# Mutations in a minibinder designed against a Bacillales RNA polymerase sigma subunit

The binder covered a helix and the loop-rich stretch that follows it in the target, RNA polymerase subunit sigma from Bacillales (possibly a single domain of it). This surface mixed hydrophobic side chains with charged, mostly acidic ones. All structures and binding outcomes described here were computed, and none was measured.

Target sequence: MSIAVEVLKSNYEGKEGSFIYSLHEECKFNKSAFWDYYNSIVDLTNETLLQDSLDQELSLMLSTTYVFIMRSLLWHFHPKDMYKVKGVPKNKLNLYIERLEIAYLGYFKGEVFKEELHDENLINPKYK

Starting binder sequence: MSELEAILLKRVLGRKLQKIMGSSKGVDLSKIELSDSNRKALKLFVKAVEENGLEEVVAALQTGSVSAEQNEAATSLASDEEFRKVAESL

The two are predicted to dock like this:
């Protein structure tokens, strides 16, 4: 089992240290955990580039975690919802969401883009 | 160019243009159809405006004091109806 699959499963199961755990149990936008999750999607896409079909269980874990993250952010911004996330990137949240969207769609399309194609105002710490 | 790559590029370049212009109106490039040639043209145009300002880029094009690559890029963009709509919002 690859490291990418381990990180994705950790998020799917809501284990401590995952981005899902940070959002759900800590009500916190943990940037380190965000990038671990993001990088796991990109790595998984790279590991599956040559495949004609994608594993259904992995696709379910990815889709479930992606939907959860987006739903959590919707609840955070809902004016009448009590759910509030500490440390949401005030001026760059749209760039974080774009990162997730591109990675998510890229998995299903078998596409990974170089870091420099992304907005320079949000740099993946992996590339400094 | 894939559809996903085009989406990302348009968003990134649109945000750059909006920041340069200081406009409260959004710069929406989503309707511009990107080919390899006008993708390059759009990147060159945004870079030129960022470095020199819109008036300077227009003046350089009018006097022909740009590289052949920049001139081809500007000509390709000028023929694009959706780009002209964006440019008119500047």
């Amino acid at each position: 089992m690859s490291i990418a699959v381990e990180v994705l499963k950790s998020n799917y199961e809501g284990k401590e240290g995952s981005f899902i755990y940070s959002l759900h149990e800590e009500c916190k936008f943990n940037k380190s955990a965000f990038w671990d999750y993001y990088n796991s999607i990109v790595d998984l896409t790279n590991e599956t580039l040559l495949q004609d079909s994608l594993d259904q269980e992995l696709s379910l874990m990815l889709s479930t975690t992606y939907v959860f993250i987006m739903r959590s952010l919707l609840w955070h911004f809902h004016p009448k919802d009590m759910y509030k996330v500490k440390g949401v990137p005030k001026n760059k949240l749209n760039l974080y969401i774009e990162r997730l969207e591109i990675a998510y769609l890229g998995y299903f399309k078998g596409e990974v883009f170089k870091e420099e194609l992304h907005d320079e105002n949000l740099i993946n710490p992996k590339y400094k | 160019m894939s559809e996903l790559e085009a989406i990302l590029l348009k968003r990134v370049l649109g945000r750059k243009l909006q920041k340069i212009m200081g406009s409260s109106k959004g710069v929406d490039l989503s309707k511009i159809e990107l080919s390899d040639s006008n993708r390059k043209a759009l990147k060159l145009f945004v870079k030129a405006v960022e470095e020199n300002g819109l008036e300077e880029v227009v003046a350089a094009l009018q006097t022909g004091s740009v590289s052949a690559e920049q001139n081809e890029a500007a000509t390709s963009l000028a023929s694009d109806e959706e780009f002209r709509k964006v440019a008119e919002s500047l």

The starting 90-residue binder engaged the target mainly through helix 1, using L4, E5, L8, R11, V12 and R15, together with S2 in the preceding loop. Throughout, residues cited with numbers up to 90 belong to the binder, and those above 90 to the target.

## 1. S2->N

Following S2->N, the binder was predicted to bind less tightly than the starting design. S2 had hydrogen-bonded to target E111, and the longer asparagine may have been unable to reproduce that geometry. The mutant could not be placed reliably on the target and was dropped.

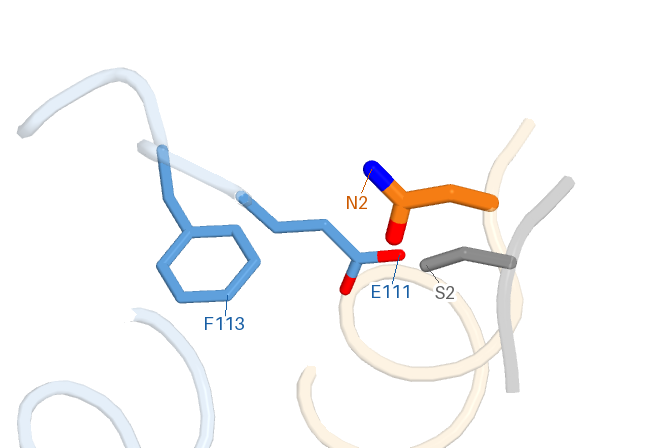
S2->N near target E111 and F113, with the old side chain in gray, the new one in orange and target residues in blue. Here and below, any dashes link polar atoms that lie close in one sampled model; the text goes by what most predictions agree on, which may be fewer bonds.

## 2. E5->L

When E5->L was applied, predicted binding went down sharply, and E5 was kept. The glutamate had rested against target F113, whereas the mutant had no well-defined binding mode. Leucine is a plausible neighbor for an aromatic ring, so the loss suggested that E5 supplied more than nonpolar contact.

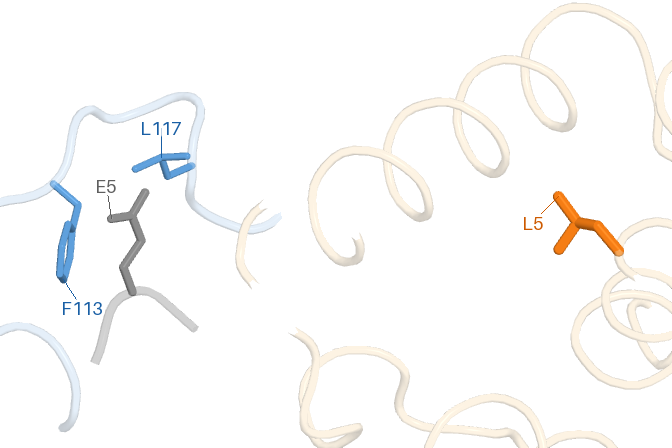
E5->L, overlaid on the earlier design's pose, with target F113 and L117.

## 3. L8->Y

The bottom line on L8->Y was much poorer predicted binding. L8 had nestled among target E98, I102, L117 and H118, where a rigid phenol ring was probably too large. No dependable complex was obtained to confirm this, and the mutant was discarded.

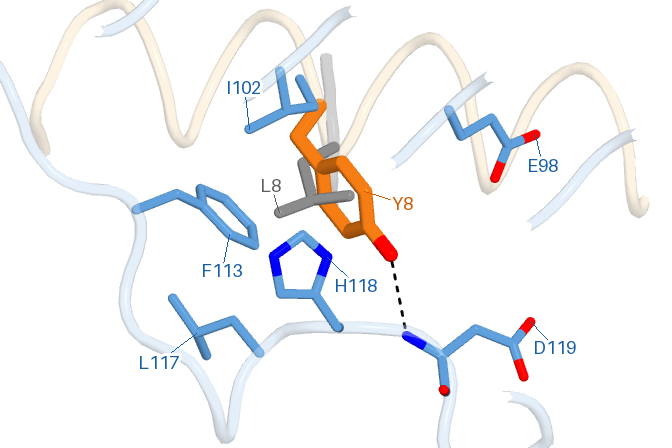
L8->Y among target E98, I102, F113, L117, H118 and D119.

## 4. L8->S

Per the model, L8->S probably lowered affinity, though less severely than tyrosine, and it was not retained. Its placement was uncertain, but a small polar serine would be expected to give up the leucine's hydrophobic contact with target I102 and L117.

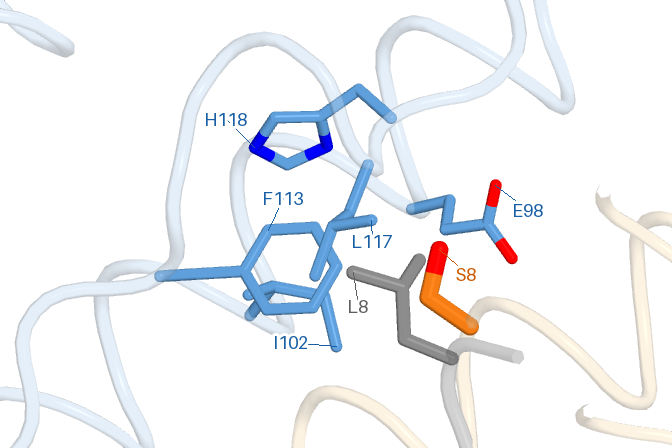
L8->S with target E98, I102, F113, L117 and H118.

## 5. E3->K + R11->K

The binder was modified through E3->K + R11->K, and its predicted affinity fell steeply. In helix 1, E3 had grazed target K109, and R11 had formed a salt bridge with target E101. Lysine at position 3 may have repelled K109, while lysine at 11 lacked arginine's reach and broad guanidinium group. The mutant's contacts were unresolved and the two effects could not be separated. Neither mutation was kept.

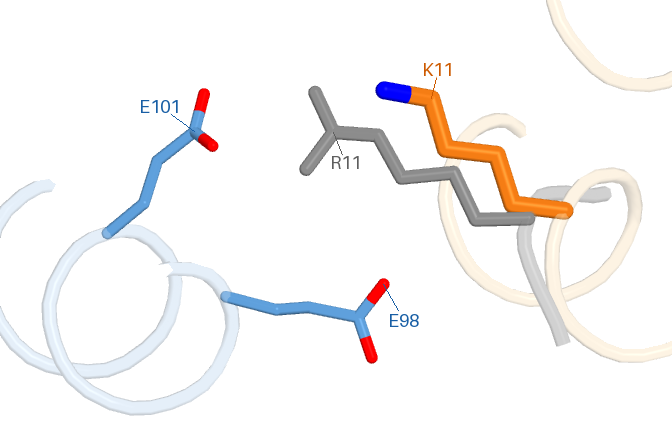
R11->K beside target E98 and E101.

## 6. S2->K + R15->H

With S2->K + R15->H, the modelled association seemed to deteriorate greatly, leaving no trustworthy pose, and the pair was rejected. R15 had lain against target L95 and D119 and formed salt bridges with E98 and D119. Histidine, shorter and mostly neutral, was unlikely to bridge both acids, but the serine that bonded to target E111 was removed at the same time.

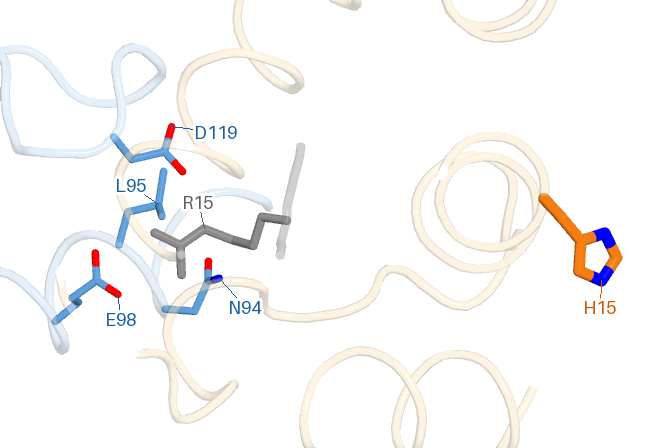
R15->H, overlaid on the earlier design's pose, with target N94, L95, E98 and D119.

## 7. E5->F + R15->I

Following E5->F + R15->I, the binder was expected to bind far less tightly, and neither mutation was carried forward. Isoleucine could not replace the salt bridges from R15 to target E98 and D119, and phenylalanine put an uncharged ring where E5 had met target F113. No reliable arrangement emerged, and the share of each mutation remained unknown.

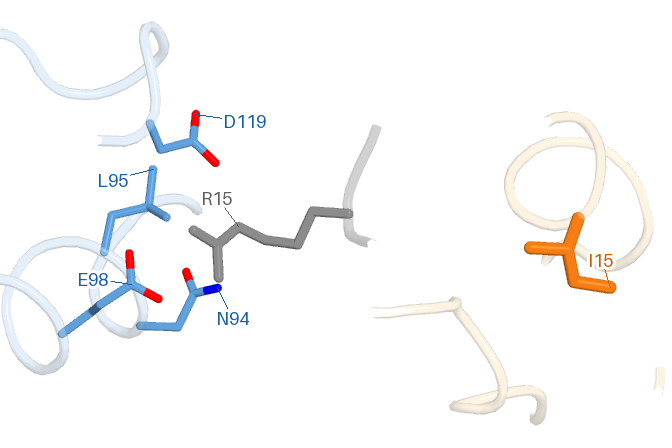
R15->I, superimposed on the earlier design's pose, with target N94, L95, E98 and D119.

## 8. E5->V

When E5->V was applied, computed binding dropped steeply and the pose became uncertain. As with leucine, a hydrophobic residue failed to replace the glutamate beside target F113, which pointed to a role for its charge or polarity. The starting design remained the best design so far.

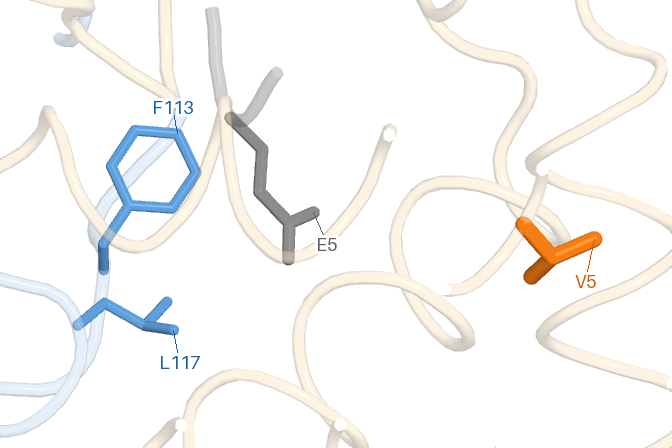
E5->V, overlaid on the earlier design's pose, with target F113 and L117.

## 9. S79->T

The net result of S79->T was improved predicted binding, and this mutant became the best design so far. S79, in helix 4, had made no persistent contact with the target, and T79 only brushed target L117. The added methyl group may have helped local packing, but so slight a contact did not explain the gain.

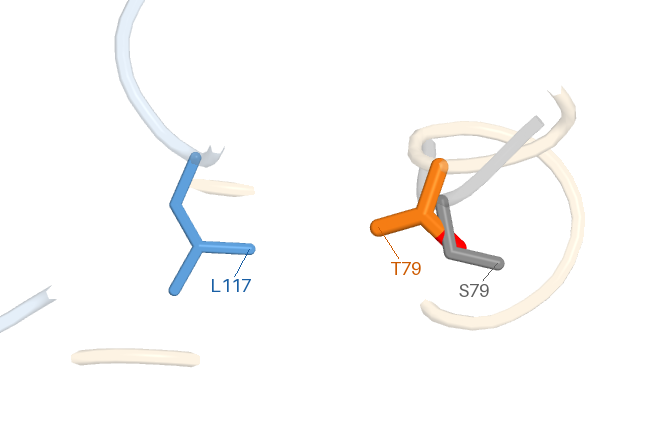
S79->T near target L117, with the old binder laid onto the new pose.

## 10. S2->K

Per the model, S2->K probably lowered affinity greatly relative to the T79 design, and S2 was retained. Lysine might have paired with target E111, yet no convincing complex formed. Together with the asparagine mutant, this suggested that serine's short hydrogen bond suited the site better than a longer polar or oppositely charged side chain. It also meant that the loss in mutant 6 need not have come from R15->H.

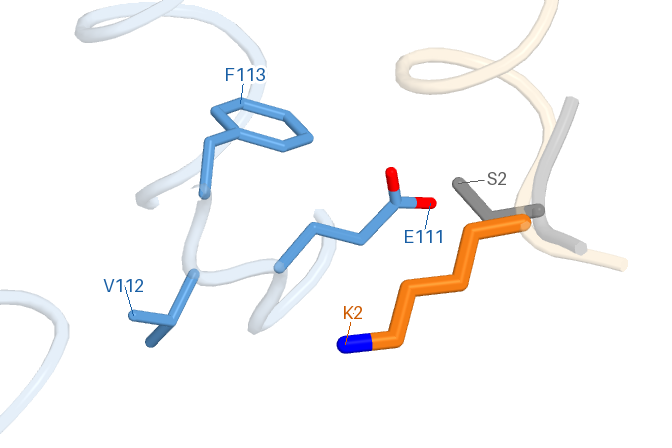
S2->K with target E111, V112 and F113.

## 11. L8->V

The binder was modified through L8->V, and its predicted affinity rose. In the T79 design, L8 had contacted target E98, I102 and L117, whereas V8 sat against I102 and F113. Elsewhere, binder E3 gained a salt bridge with target K109 and L4 reached target E111, although E5 also came near the like charge of E111.

A compact hydrophobic residue may have let the start of helix 1 settle more closely, consistent with tyrosine being too large and serine too small and polar. V8 joined T79 in the best design so far.

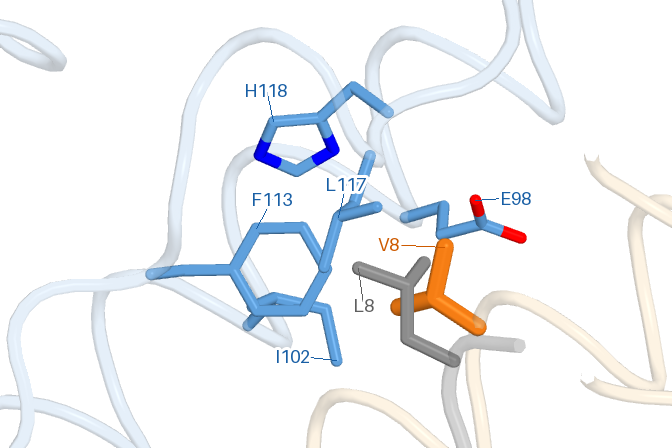
L8->V with target E98, I102, F113, L117 and H118.

## 12. E88->P

With E88->P, the modelled association seemed to deteriorate severely, and the mutant was dropped. E88, in helix 5, had been close to the like charge of target E120. Proline removed that charge, but it lacks a backbone amide hydrogen and may have disrupted the helix. The mutant's contacts could not be assigned.

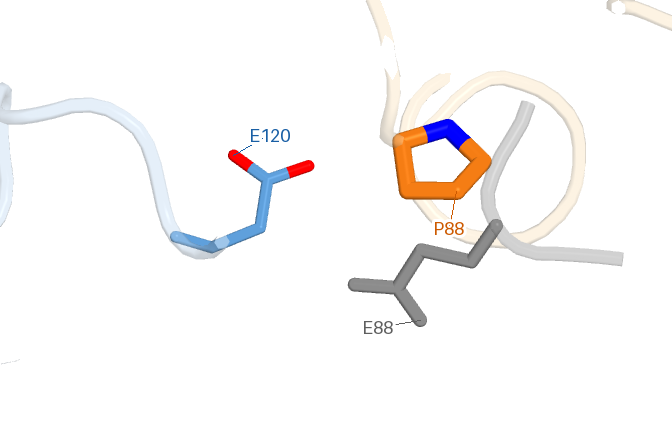
E88->P, overlaid on the earlier design's pose, with target E120.

## 13. L9->E

Following L9->E, the binder was predicted to bind much less tightly, with no settled pose, and L9 was kept. This helix 1 leucine had made only glancing contact with target L117, too little to explain the loss alone. Glutamate may have been unfavorable beside a hydrophobic residue on an acidic surface, or may have disturbed the binder's own packing.

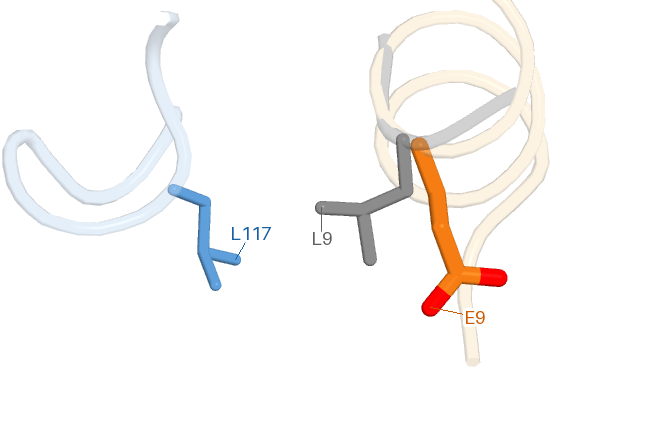
L9->E beside target L117.

## 14. L4->F + E5->V

When L4->F + E5->V was applied, predicted binding went far down, and the pair was discarded. L4 had been surrounded by target I102, L105, K109, E111 and F113. E5 had by this stage contacted F113 and L117 and formed a salt bridge with target K114, which valine could not make. The mutant could not be positioned confidently. Because E5->V had been very costly alone, the effect of phenylalanine could not be judged.

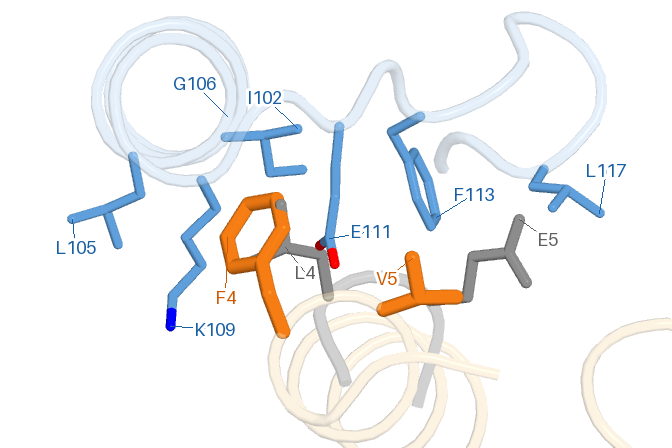
L4->F + E5->V with target I102, L105, G106, K109, E111, F113 and L117.

## 15. R84->K + E88->R

The bottom line on R84->K + E88->R was improved predicted binding. In helix 5, R84 had touched target E120 without a salt bridge, and E88 had placed a negative charge near it. Afterwards, both K84 and R88 lay against E120 and formed salt bridges with it. Exchanging repulsion for attraction was a likely explanation, although neither mutation was tested alone. Both entered the best design so far.

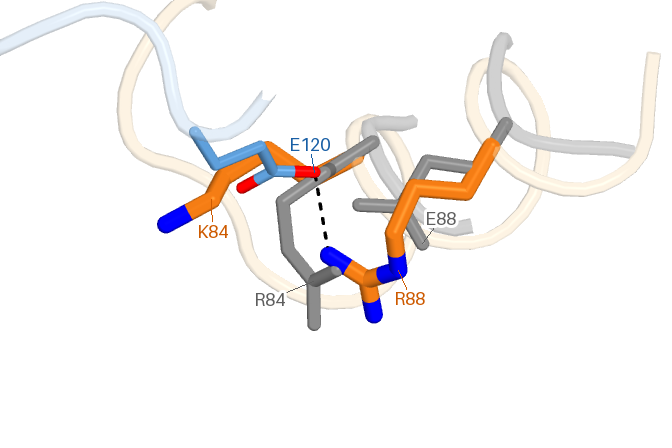
R84->K + E88->R with target E120.

## 16. L4->Y

Per the model, L4->Y probably lowered affinity by a wide margin, and it was not adopted. Y4 hydrogen-bonded to target E101 and still touched I102 and L105, but lost the leucine's contacts with K109, E111 and F113. The salt bridges from binder E3 to K109 and E5 to K114 also disappeared. The larger ring seemed to displace the start of helix 1, at a cost that neither the new bond nor the separation of E5 from E111 repaid.

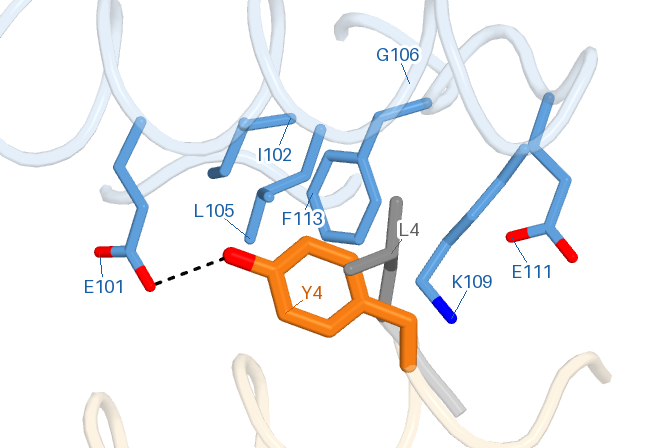
L4->Y with target E101, I102, L105, G106, K109, E111 and F113.

## 17. L4->V

The binder was modified through L4->V, and its computed affinity fell sharply, so L4 stayed. V4 kept contact with target I102, L105 and F113 but no longer reached K109 or E111. Binder E5 moved away from E111 and lost its salt bridge with K114, and K84 lost its packing against target E120. The shortening that had helped at position 8 apparently left this site underfilled.

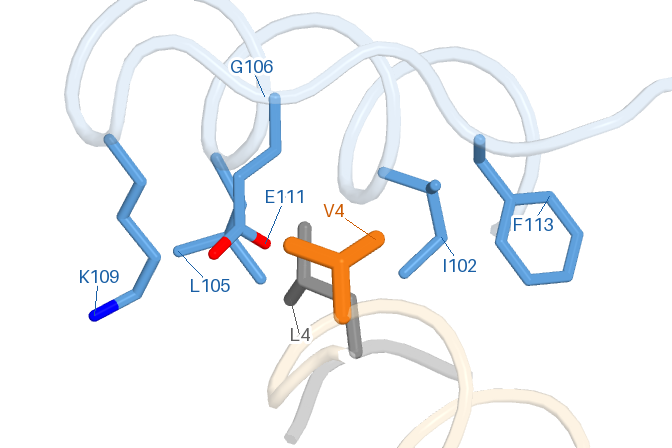
L4->V with target I102, L105, G106, K109, E111 and F113.

## 18. E69->L

With E69->L, the predicted association seemed to weaken greatly, and the mutant was set aside. E69, in helix 4, had no lasting contact with the target, and the mutant gave no reliable complex. The contacts did not explain this result.

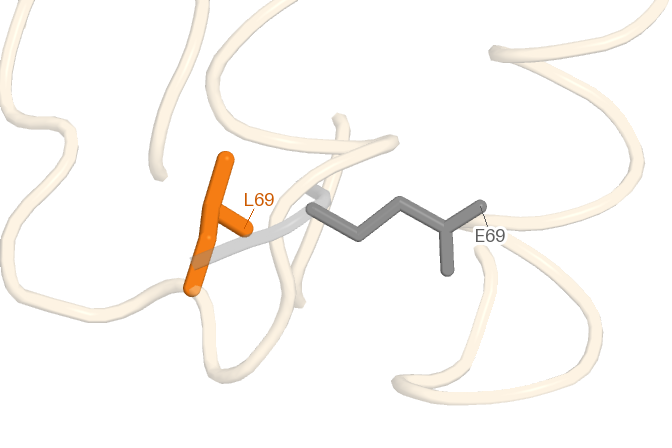
E69->L, overlaid on the earlier design's pose, with no target residue close enough to be drawn.

## 19. L4->W + V12->Y

Following L4->W + V12->Y, the binder was predicted to bind far less tightly, and neither mutation was kept. W4 retained the leucine's partners except target E111. In helix 1, Y12 preserved the valine's contact with target D119 and added packing and a hydrogen bond to E120. Binder R15 gained packing against D119, and K16 a salt bridge with it.

However, the salt bridge from E3 to target K109 and the packing of K84 against E120 were lost. The two large rings may have shifted the binder, but neither could be singled out. New contacts did not guarantee stronger predicted binding.

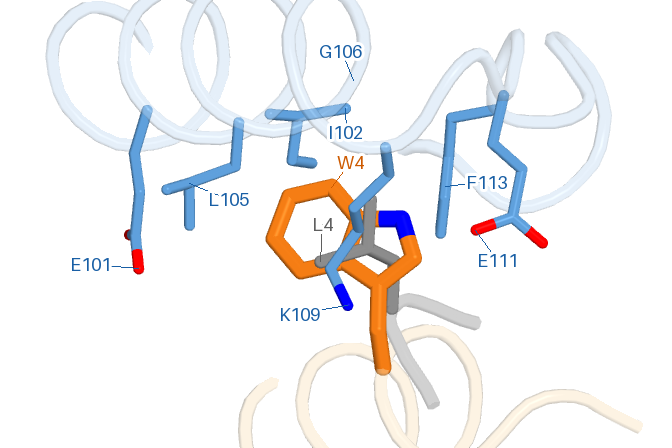
L4->W with target E101, I102, L105, G106, K109, E111 and F113.

## Final design and preferences of the target

The best design overall was mutant 15, which carried L8->V + S79->T + R84->K + E88->R. Its interface was modelled with confidence, and its predicted binding was far better than that of the starting design.

Final binder sequence: MSELEAIVLKRVLGRKLQKIMGSSKGVDLSKIELSDSNRKALKLFVKAVEENGLEEVVAALQTGSVSAEQNEAATSLATDEEFKKVARSL

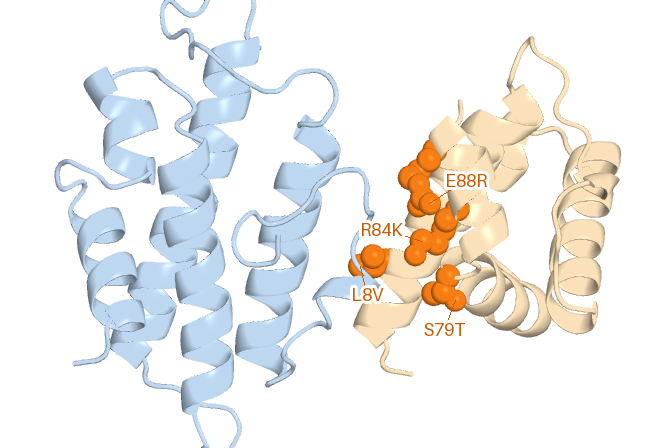
The final complex, with the target in pale blue, the binder in pale orange and side chains that differ from the start as orange spheres.

The predictions favored closely sized hydrophobic side chains on binder helix 1, facing target I102, L105, F113 and L117. Leucine outperformed both valine and tyrosine at position 4, valine was the best residue tried at 8, and leucine was preferred to glutamate at 9. Threonine was favored at 79, for unclear reasons.

Around this core, the favored design matched the target's polar groups. Binder S2 hydrogen-bonded to E111, and the acidic E3 and E5 paired with K109 and K114. R11 and R15 engaged the target's acidic E98, E101 and D119, with V12 resting on D119, while K16, K84 and R88 converged on E120. Of these binder positions, only 2, 5 and 88 were mutated singly, so support for the others came from contacts and combined mutants.

The predictions argued against longer side chains at position 2, hydrophobic replacements at 5, tyrosine at 4 or 8, valine at 4, serine at 8, and proline at 88. They also advised caution with acidic residues facing target E120, and with changes at positions such as E69 that made no steady contact with the target.